The target was a MaoC-like domain-containing protein.

Target sequence: MIDVQIGQELPSLEIEVTRTTAVMYAGASGDFNPIHHSDHAAQAVGMPQVIIHGMWTMGAALRVVTDWIGDPTRVVNYFVRFTKPLPLPDDGVGAKMLVTAKVSAVDEGLATIAIEAKNGEEKLLGAAKAQVRLD

Starting binder sequence: DEEEEEELKEELKRLKKFYKELKENYGKNGKKNEAYTIKLGMILEIAYKKQQFKKGKKYKDPYFSGFEVNVDLKDYFKQ

A model of the two together, with the target as the first chain:
């Protein structure tokens, strides 16, 4: 039985992401939408530059939970609302996403983890939460 | 729909192969973490696609404000 308290903070993560990351995710997913590799295509839909896939962002943010819990099979539900895309500068540095999390509820062996994912001060995900088995 | 379920099975096979190749070819210190991060996104995408298909909906990657994703992940992280 994993022991947690409401308000407990999980270790934070800083996750680097580059245009190479987007290429690899496109290969993995088969999603070759040019907004993920062409500034021209991204600008045509109102973005200032190339952005990472939304599902990459959702998966990367979940690492704050899976690194902490150790056994990813304990994660039984995950919810996010997408609020902002994550642009990828072509500058040899890329972007960074800061992920923080805390235990927001515990009920009968199930913990709810509230997750924040930010690019600087910009929230990438709203109301993000995962439910994990403690037993 | 059997055709869509067969398509999902083929996607899972391709993901497993791609993940293995990614780990082997890019699995140095930072690259192993990157491979794992990509795997998490793909597991979520597969889970979400399966749920959308059962509702008769097509999958589209979310890149704009307001789009919500809720996934049931039981059994999706098993090897």
């Amino acid at each position: 039985m994993i022991d947690v308290q409401i308000g407990q903070e999980l270790p934070s993560l800083e996750i680097e992401v580059t245009r190479t990351t987007a290429v690899m995710y496109a290969g993995a997913s088969g999603d070759f939408n040019p907004i993920h590799h062409s500034d021209h295509a991204a600008q045509a839909v109102g973005m200032p530059q190339v952005i990472i896939h939304g599902m990459w962002t959702m998966g990367a943010a979940l690492r704050v939970v899976t690194d902490w819990i150790g056994d990813p099979t304990r994660v039984v539900n995950y919810f996010v609302r997408f609020t902002k895309p994550l642009p990828l500068p072509d500058d040899g540095v890329g972007a960074k996403m800061l992920v923080t999390a805390k235990v927001s509820a515990v009920d009968e062996g199930l913990a709810t983890i509230a997750i924040e994912a930010k690019n600087g001060e910009e929230k990438l995900l709203g109301a993000a939460k995962a439910q994990v088995r403690l037993d | 729909d059997e055709e869509e379920e067969e398509e999902l099975k083929e996607e899972l096979k391709r993901l497993k192969k791609f993940y293995k190749e990614l780990k082997e070819n890019y699995g140095k210190n930072g690259k192993k973490n990157e491979a794992y991060t990509i795997k998490l996104g793909m597991i979520l995408e597969i889970a979400y696609k399966k749920q959308q298909f059962k509702k008769g909906k097509k999958y589209k990657d979310p890149y704009f404000s307001g789009f919500e994703v809720n996934v049931d992940l039981k059994d999706y992280f098993k090897q």

All structures and outcomes here were computed predictions, not laboratory measurements.

The first variant, G41->A, was predicted to bind more strongly than the starting design. Position 41 sat in the binder's second helix, where glycine offered only a backbone hydrogen bond to target Y25. Alanine kept that bond and also rested against the tyrosine, while binder L40 shifted from target G59 to L62, which binder L44 now reached too. The added methyl probably filled a small gap, and may also have steadied the helix. This variant became the parent.

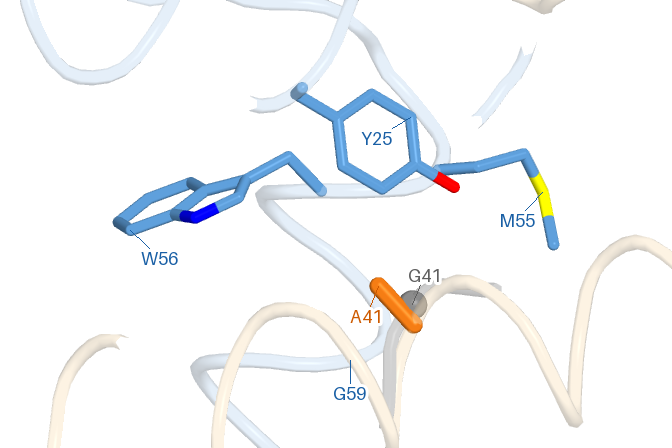
G41->A beside target Y25, M55, W56 and G59, with the old side chain gray, the new one orange and target residues blue. The close-ups each come from a single predicted structure, whose polar contacts are dashed; the text follows the consensus of the predictions, so the two can differ.

The modelled grip of R14->S/T37->K/F77->W was far looser than the parent's. In the second helix, T37 had nestled against target W56, A60 and R63 and hydrogen-bonded to R63. Lysine kept W56 but left A60 and R63 for target I15 and the E16 backbone. Binder position 14 made no lasting contact either way, and W77 gained contacts around target L62, P72 and V75. A positive charge beside target R63 was a plausible problem, though it was not tested alone.

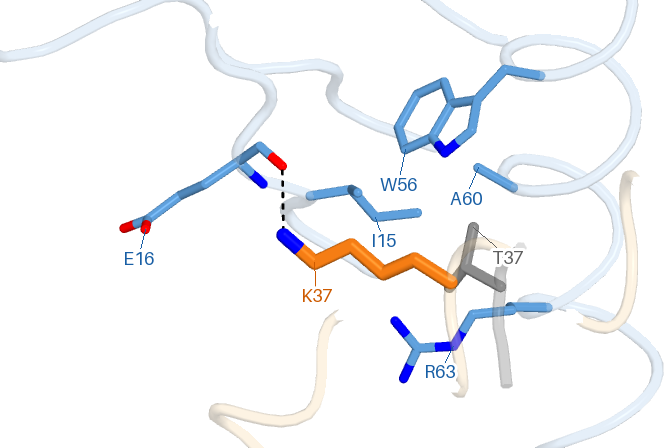
T37->K with target I15, E16, W56, A60 and R63.

The predicted consequence of E68->K/V71->K/L73->F was greatly weakened binding. These positions lay in or just after the binder strand that paired with a target strand. K68 lost the salt bridge to target R81, K71 lost backbone pairing with target Y78, and F73 lost it with target V76. The binder settled into a different pose, suggesting that the replacements together had disrupted the shared sheet.

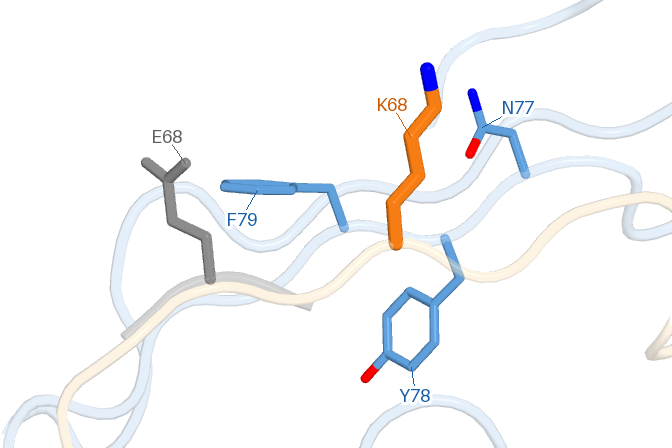
E68->K near target N77, Y78 and F79, with the old binder laid onto the new pose.

For I38->L/E45->R/Y63->I, the computed verdict was essentially no change, so the parent stayed. In the second helix, L38 remained on target Y25 and traded M24 for A28, while R45 gave up the glutamate's Y25 hydrogen bond and M55 contact to lie against target S29. In the loop before the strand, I63 kept target I35 but not M47 or I51. Binder A41 lost its bond to target Y25 and gained W56, so new packing may have offset the losses.

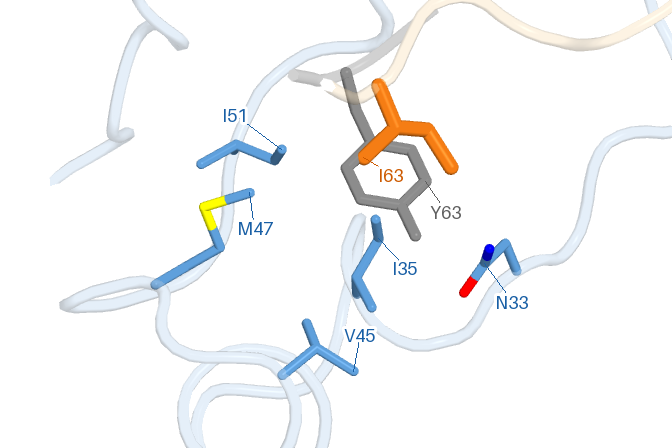
Y63->I with target N33, I35, V45, M47 and I51.

After L44->D/D61->T/F64->S, the binder was expected to hold on far more loosely than the parent. Helix residue L44 had occupied a hydrophobic patch formed by target M58, L62 and Y78. In the binder's loop, D61 had hydrogen-bonded to the target backbone at G54 and M55, and F64 had grazed target F82. No reliable pose emerged, leaving the new contacts unknown. Burying aspartate among nonpolar groups is costly, which made position 44 a reasonable but unproven suspect.

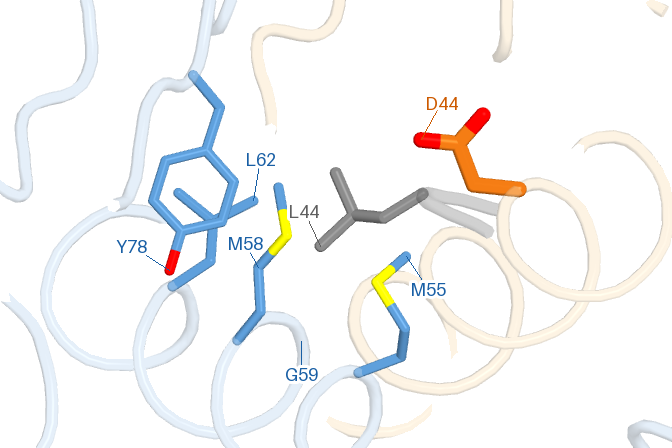
L44->D with target M55, M58, G59, L62 and Y78.

Following F18->I/T37->Q/N70->E, predicted binding was about as tight as the parent's, and the variant was set aside. In the first helix, F18 had covered target G27 and A28, whereas isoleucine only brushed A28. Q37 exchanged target W56 for I15 but preserved the A60 contact and R63 hydrogen bond. On the binder's strand, E70 still bonded to target N77 and lay against F79. Keeping those polar interactions may explain the tolerance.

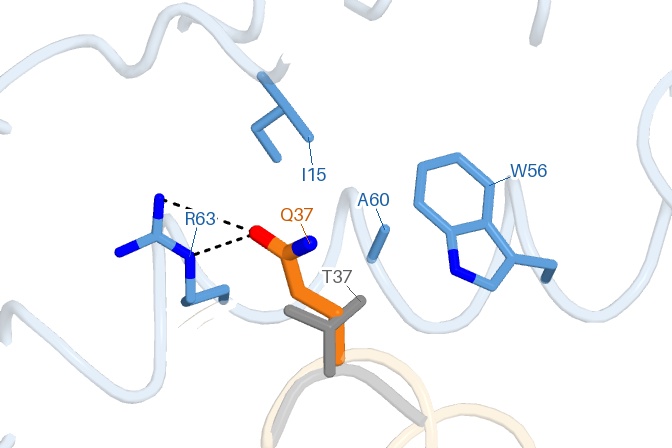
T37->Q among target I15, W56, A60 and R63.

The F18->E/Y36->D/Y63->E variant was modelled to bind about as strongly as the parent, which was retained. E18 let go of target G27 and A28, and D36 lost the tyrosine's contacts with target R63 and T66. E63 stayed on target I35 and hydrogen-bonded to target H36 and the G54 backbone, despite the nearby negative charge of target D31. Those bonds, with new contacts from binder Y19 and L22 to target T73 and P72, may have balanced the lost aromatic packing.

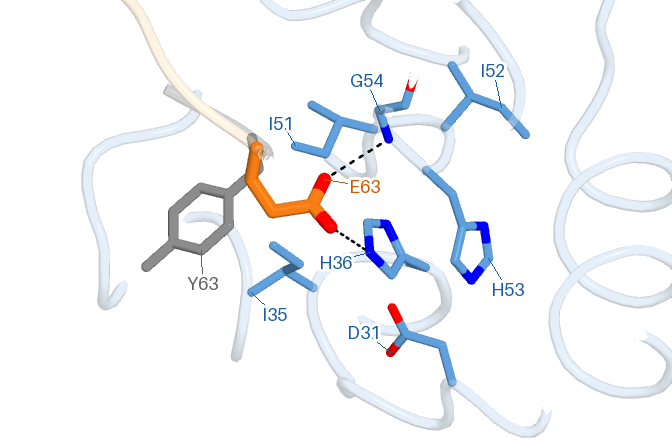
Y63->E near target D31, I35, H36, I51 and G54.

With E45->F alone, the predicted grip was looser than before. Glutamate had hydrogen-bonded to target Y25 and touched M55, while phenylalanine lay against target S29 instead. Binder A41 also lost its backbone bond to Y25, and binder L44 came off target L62. In this parent, the ring and some new packing elsewhere apparently did not repay those losses.

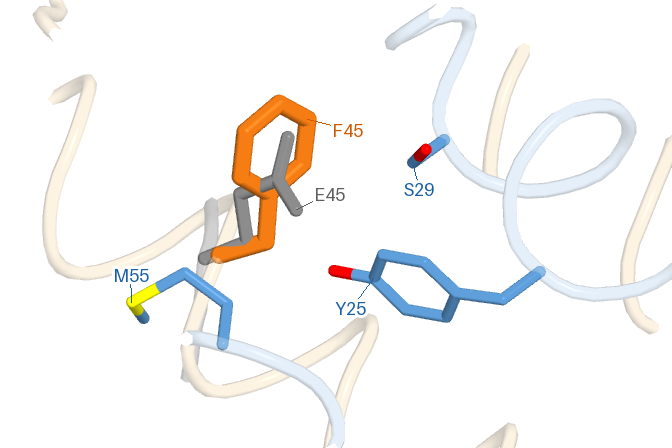
E45->F beside target Y25, S29 and M55.

The computed consequence of E68->L/K74->W/K78->N was roughly preserved binding, and none of these was carried forward. L68 still lay across target F79 and R81 without the salt bridge, suggesting that the charge pair was dispensable here. In the binder's tail, W74 kept its contact with target V76 and added a backbone bond to it, while N78 swapped a marginal touch on target T73 for a hydrogen bond to target R133. Either could have supplied some compensation.

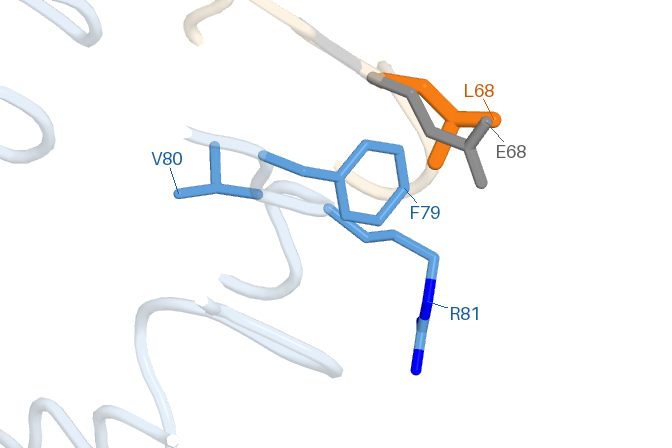
E68->L with target F79, V80 and R81.

For F18->K/Y26->E/D61->E, the predicted result was a gain in binding. Neither K18 nor E26 in the first helix contacted the target consistently, so the packing of F18 was simply lost. In the loop, D61 had touched target H53 and bonded to the G54 and M55 backbone. The longer glutamate bonded to target N33 and H36 instead, although it remained near target D31. Its extra reach was a plausible explanation, but no variant isolated it. All three replacements entered the new parent.

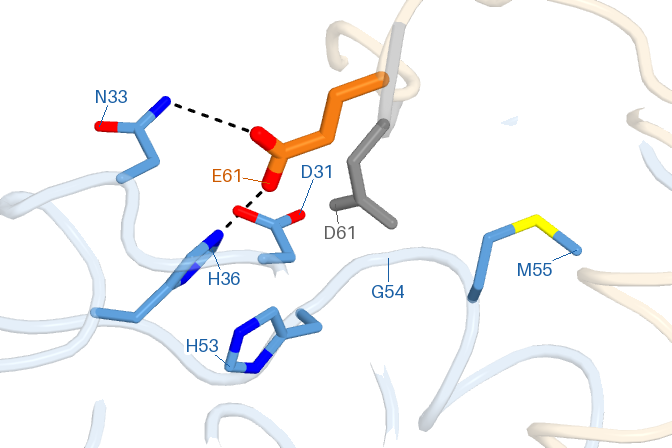
D61->E with target D31, N33, H36, H53, G54 and M55.

After E45->D, the modelled binder held on more loosely than its new parent. Aspartate retained the charge and the contact with target M55 but no longer hydrogen-bonded to target Y25, and the backbone bond from binder A41 to Y25 disappeared too. Being one methylene shorter, it probably could not reach the tyrosine hydroxyl, so negative charge alone seemed insufficient here.

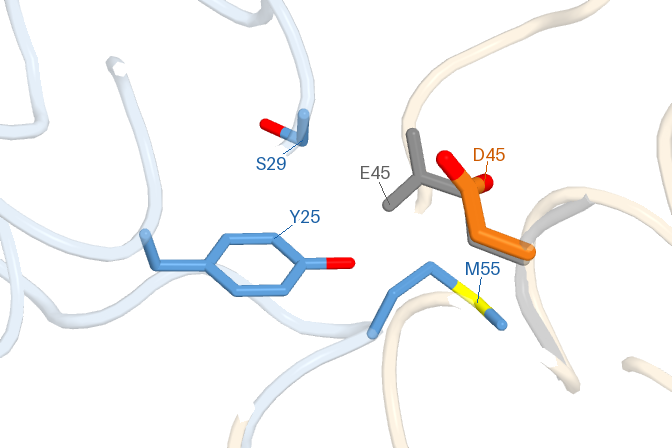
E45->D beside target Y25, S29 and M55.

Following F64->T/V69->N/L73->N, the binder was predicted to bind far less tightly. In this parent, loop residue F64 lay among target M47, I51, G54, F82, K84 and P85. V69 touched target M58 and F82 while pairing with the V80 backbone, and L73 paired with target V76. All three polar substitutes made only glancing contacts in a shifted pose, and binder G66 lost its backbone bond to target F82. The strand pairing probably depended on the hydrophobic side chains around it.

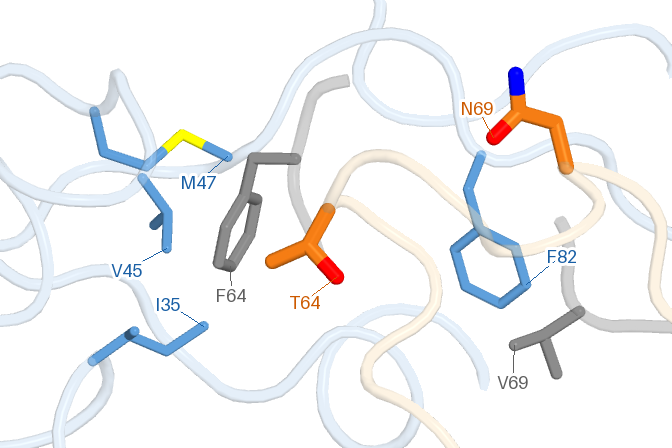
V69->N and F64->T near target I35, V45, M47 and F82, with the old binder laid onto the new pose.

The E45->T/F64->I/E68->F variant was computed to bind less strongly than the parent. T45 kept a hydrogen bond to target Y25 but lost M55, I64 merely skimmed target F82, and F68 lay on target F79 and R81 without a salt bridge. Bonds from binder A41 to target Y25 and from binder E61 to target N33 also vanished. The losses were too widely spread to blame on one replacement.

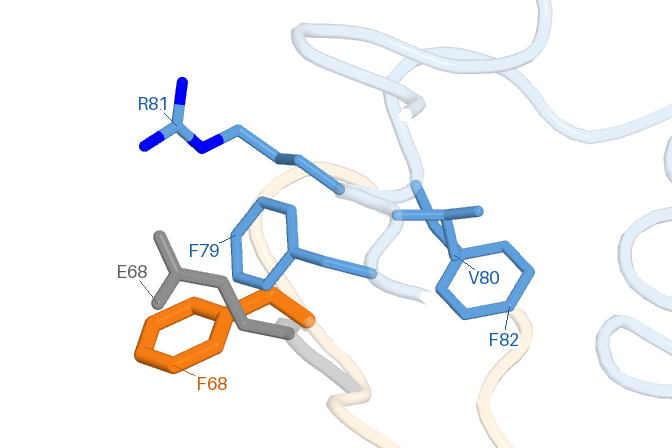
E68->F with target F79, V80, R81 and F82.

The predicted grip of N29->F/L44->M/E45->F was tighter than before, making it the next parent. F29, in the first helix, only grazed target T20. M44 kept the leucine's contacts with target L62 and Y78 and added M58, while F45 again traded target Y25 and M55 for S29. Binder K18, L22 and K31 picked up target A28, M24 and E16, respectively. Since E45->F alone had been unfavorable in an earlier parent, its surroundings seemed to matter. Flexible methionine may have fitted the hydrophobic patch better, though its contribution was not separated.

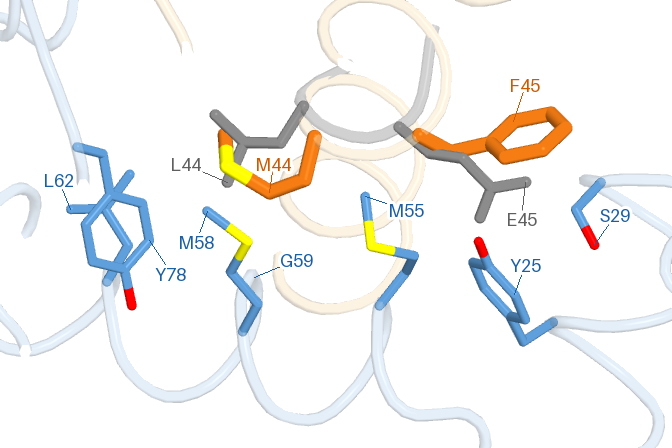
L44->M and E45->F with target Y25, S29, M55, M58, L62 and Y78.

The expected consequence of F64->S/F67->E/Y76->E was weakened binding. Binder position 64 made only faint contacts before and after, and binder position 76 made no lasting ones. On the strand, E67 kept the backbone bond to target F82 but lost the phenylalanine's packing against it. Farther away, the salt bridge from binder K31 to target E16 broke. Losing aromatic cover over F82 may have contributed even with that backbone bond intact.

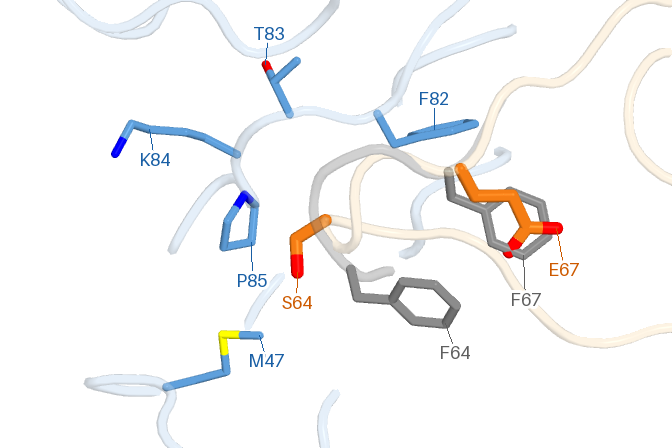
F67->E and F64->S near target M47, F82, T83, K84 and P85.

For K78->N alone, the computed verdict was a loss in binding. Both lysine and asparagine in the binder's tail scarcely reached target T73, and the bond to target R133 seen in the earlier N78 variant did not appear. Distant binder residues L22, K31 and E34 lost packing against target M24, E16 and T21. The local contacts did not explain this result.

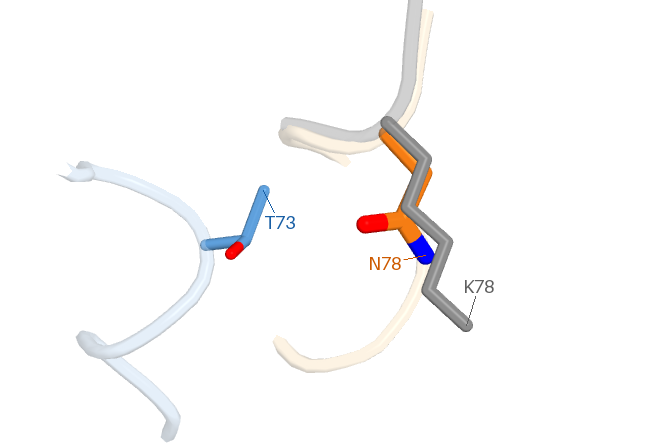
K78->N beside target T73.

After V71->M, the binder was predicted to hold on more loosely than the parent. Methionine maintained backbone pairing with target Y78, but its side chain left that ring for target M58. Binder M44 and L73 gained contacts with target G59 and Y78, which evidently did not make up the difference. Beta-branched valine favors strands and probably suited this site better than a long, flexible chain.

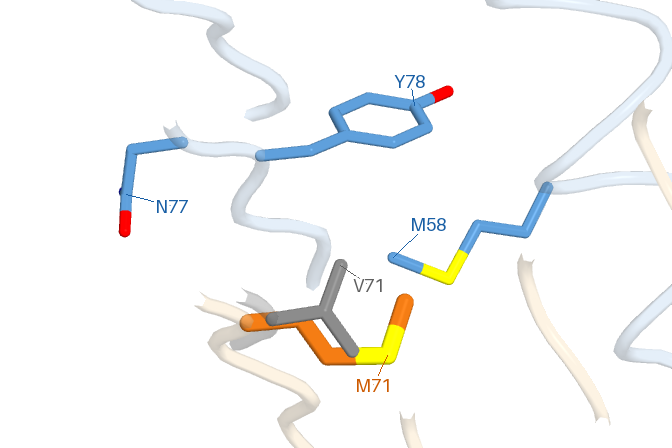
V71->M with target M58, N77 and Y78.

The best design overall was therefore the parent carrying F18->K/Y26->E/N29->F/G41->A/L44->M/E45->F/D61->E. It was predicted to bind far better than the starting design, with a confidently modelled interface.

Final binder sequence: DEEEEEELKEELKRLKKKYKELKENEGKFGKKNEAYTIKLAMIMFIAYKKQQFKKGKKYKEPYFSGFEVNVDLKDYFKQ

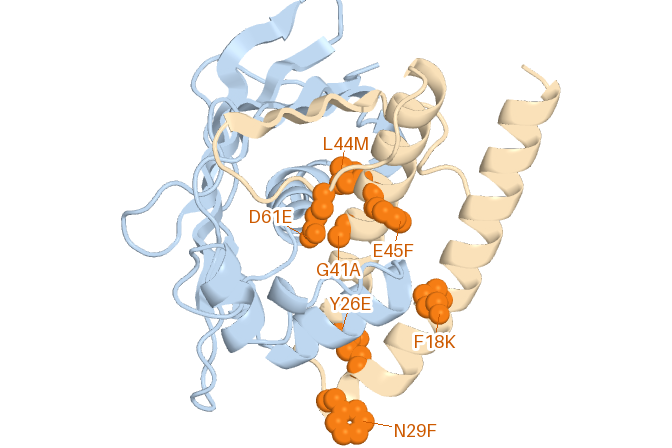
The whole final complex, with the target pale blue, the binder pale orange and side chains that differ from the start as orange spheres.

Taken together, the predictions favored a binder anchored by a helix and a strand. On the helix, alanine at 41 against target Y25 was the only replacement shown to help on its own. Position 44 suited a hydrophobic residue facing target M58, L62 and Y78, and position 37 a neutral hydrogen-bonding residue, threonine or glutamine, beside target R63. Position 45 depended on context: glutamate beat aspartate and phenylalanine in single replacements, yet phenylalanine served in the best design alongside M44 and F29.

Along binder residues 66 to 73, the predictions favored unbroken backbone pairing with target F82, V80, Y78 and V76, supported by nonpolar binder residues F67, V69, V71 and L73. In the preceding loop, glutamate at 61, reaching target N33 and H36, belonged to an improved combination. Binder positions 18 and 63 were comparatively forgiving, and 68 tolerated leucine in one combination.

The largest predicted losses came from combinations that put lysine near target R63 or R81, aspartate into the hydrophobic patch at binder position 44, or polar side chains in place of the strand's valines, so those were the changes the predictions most disfavored.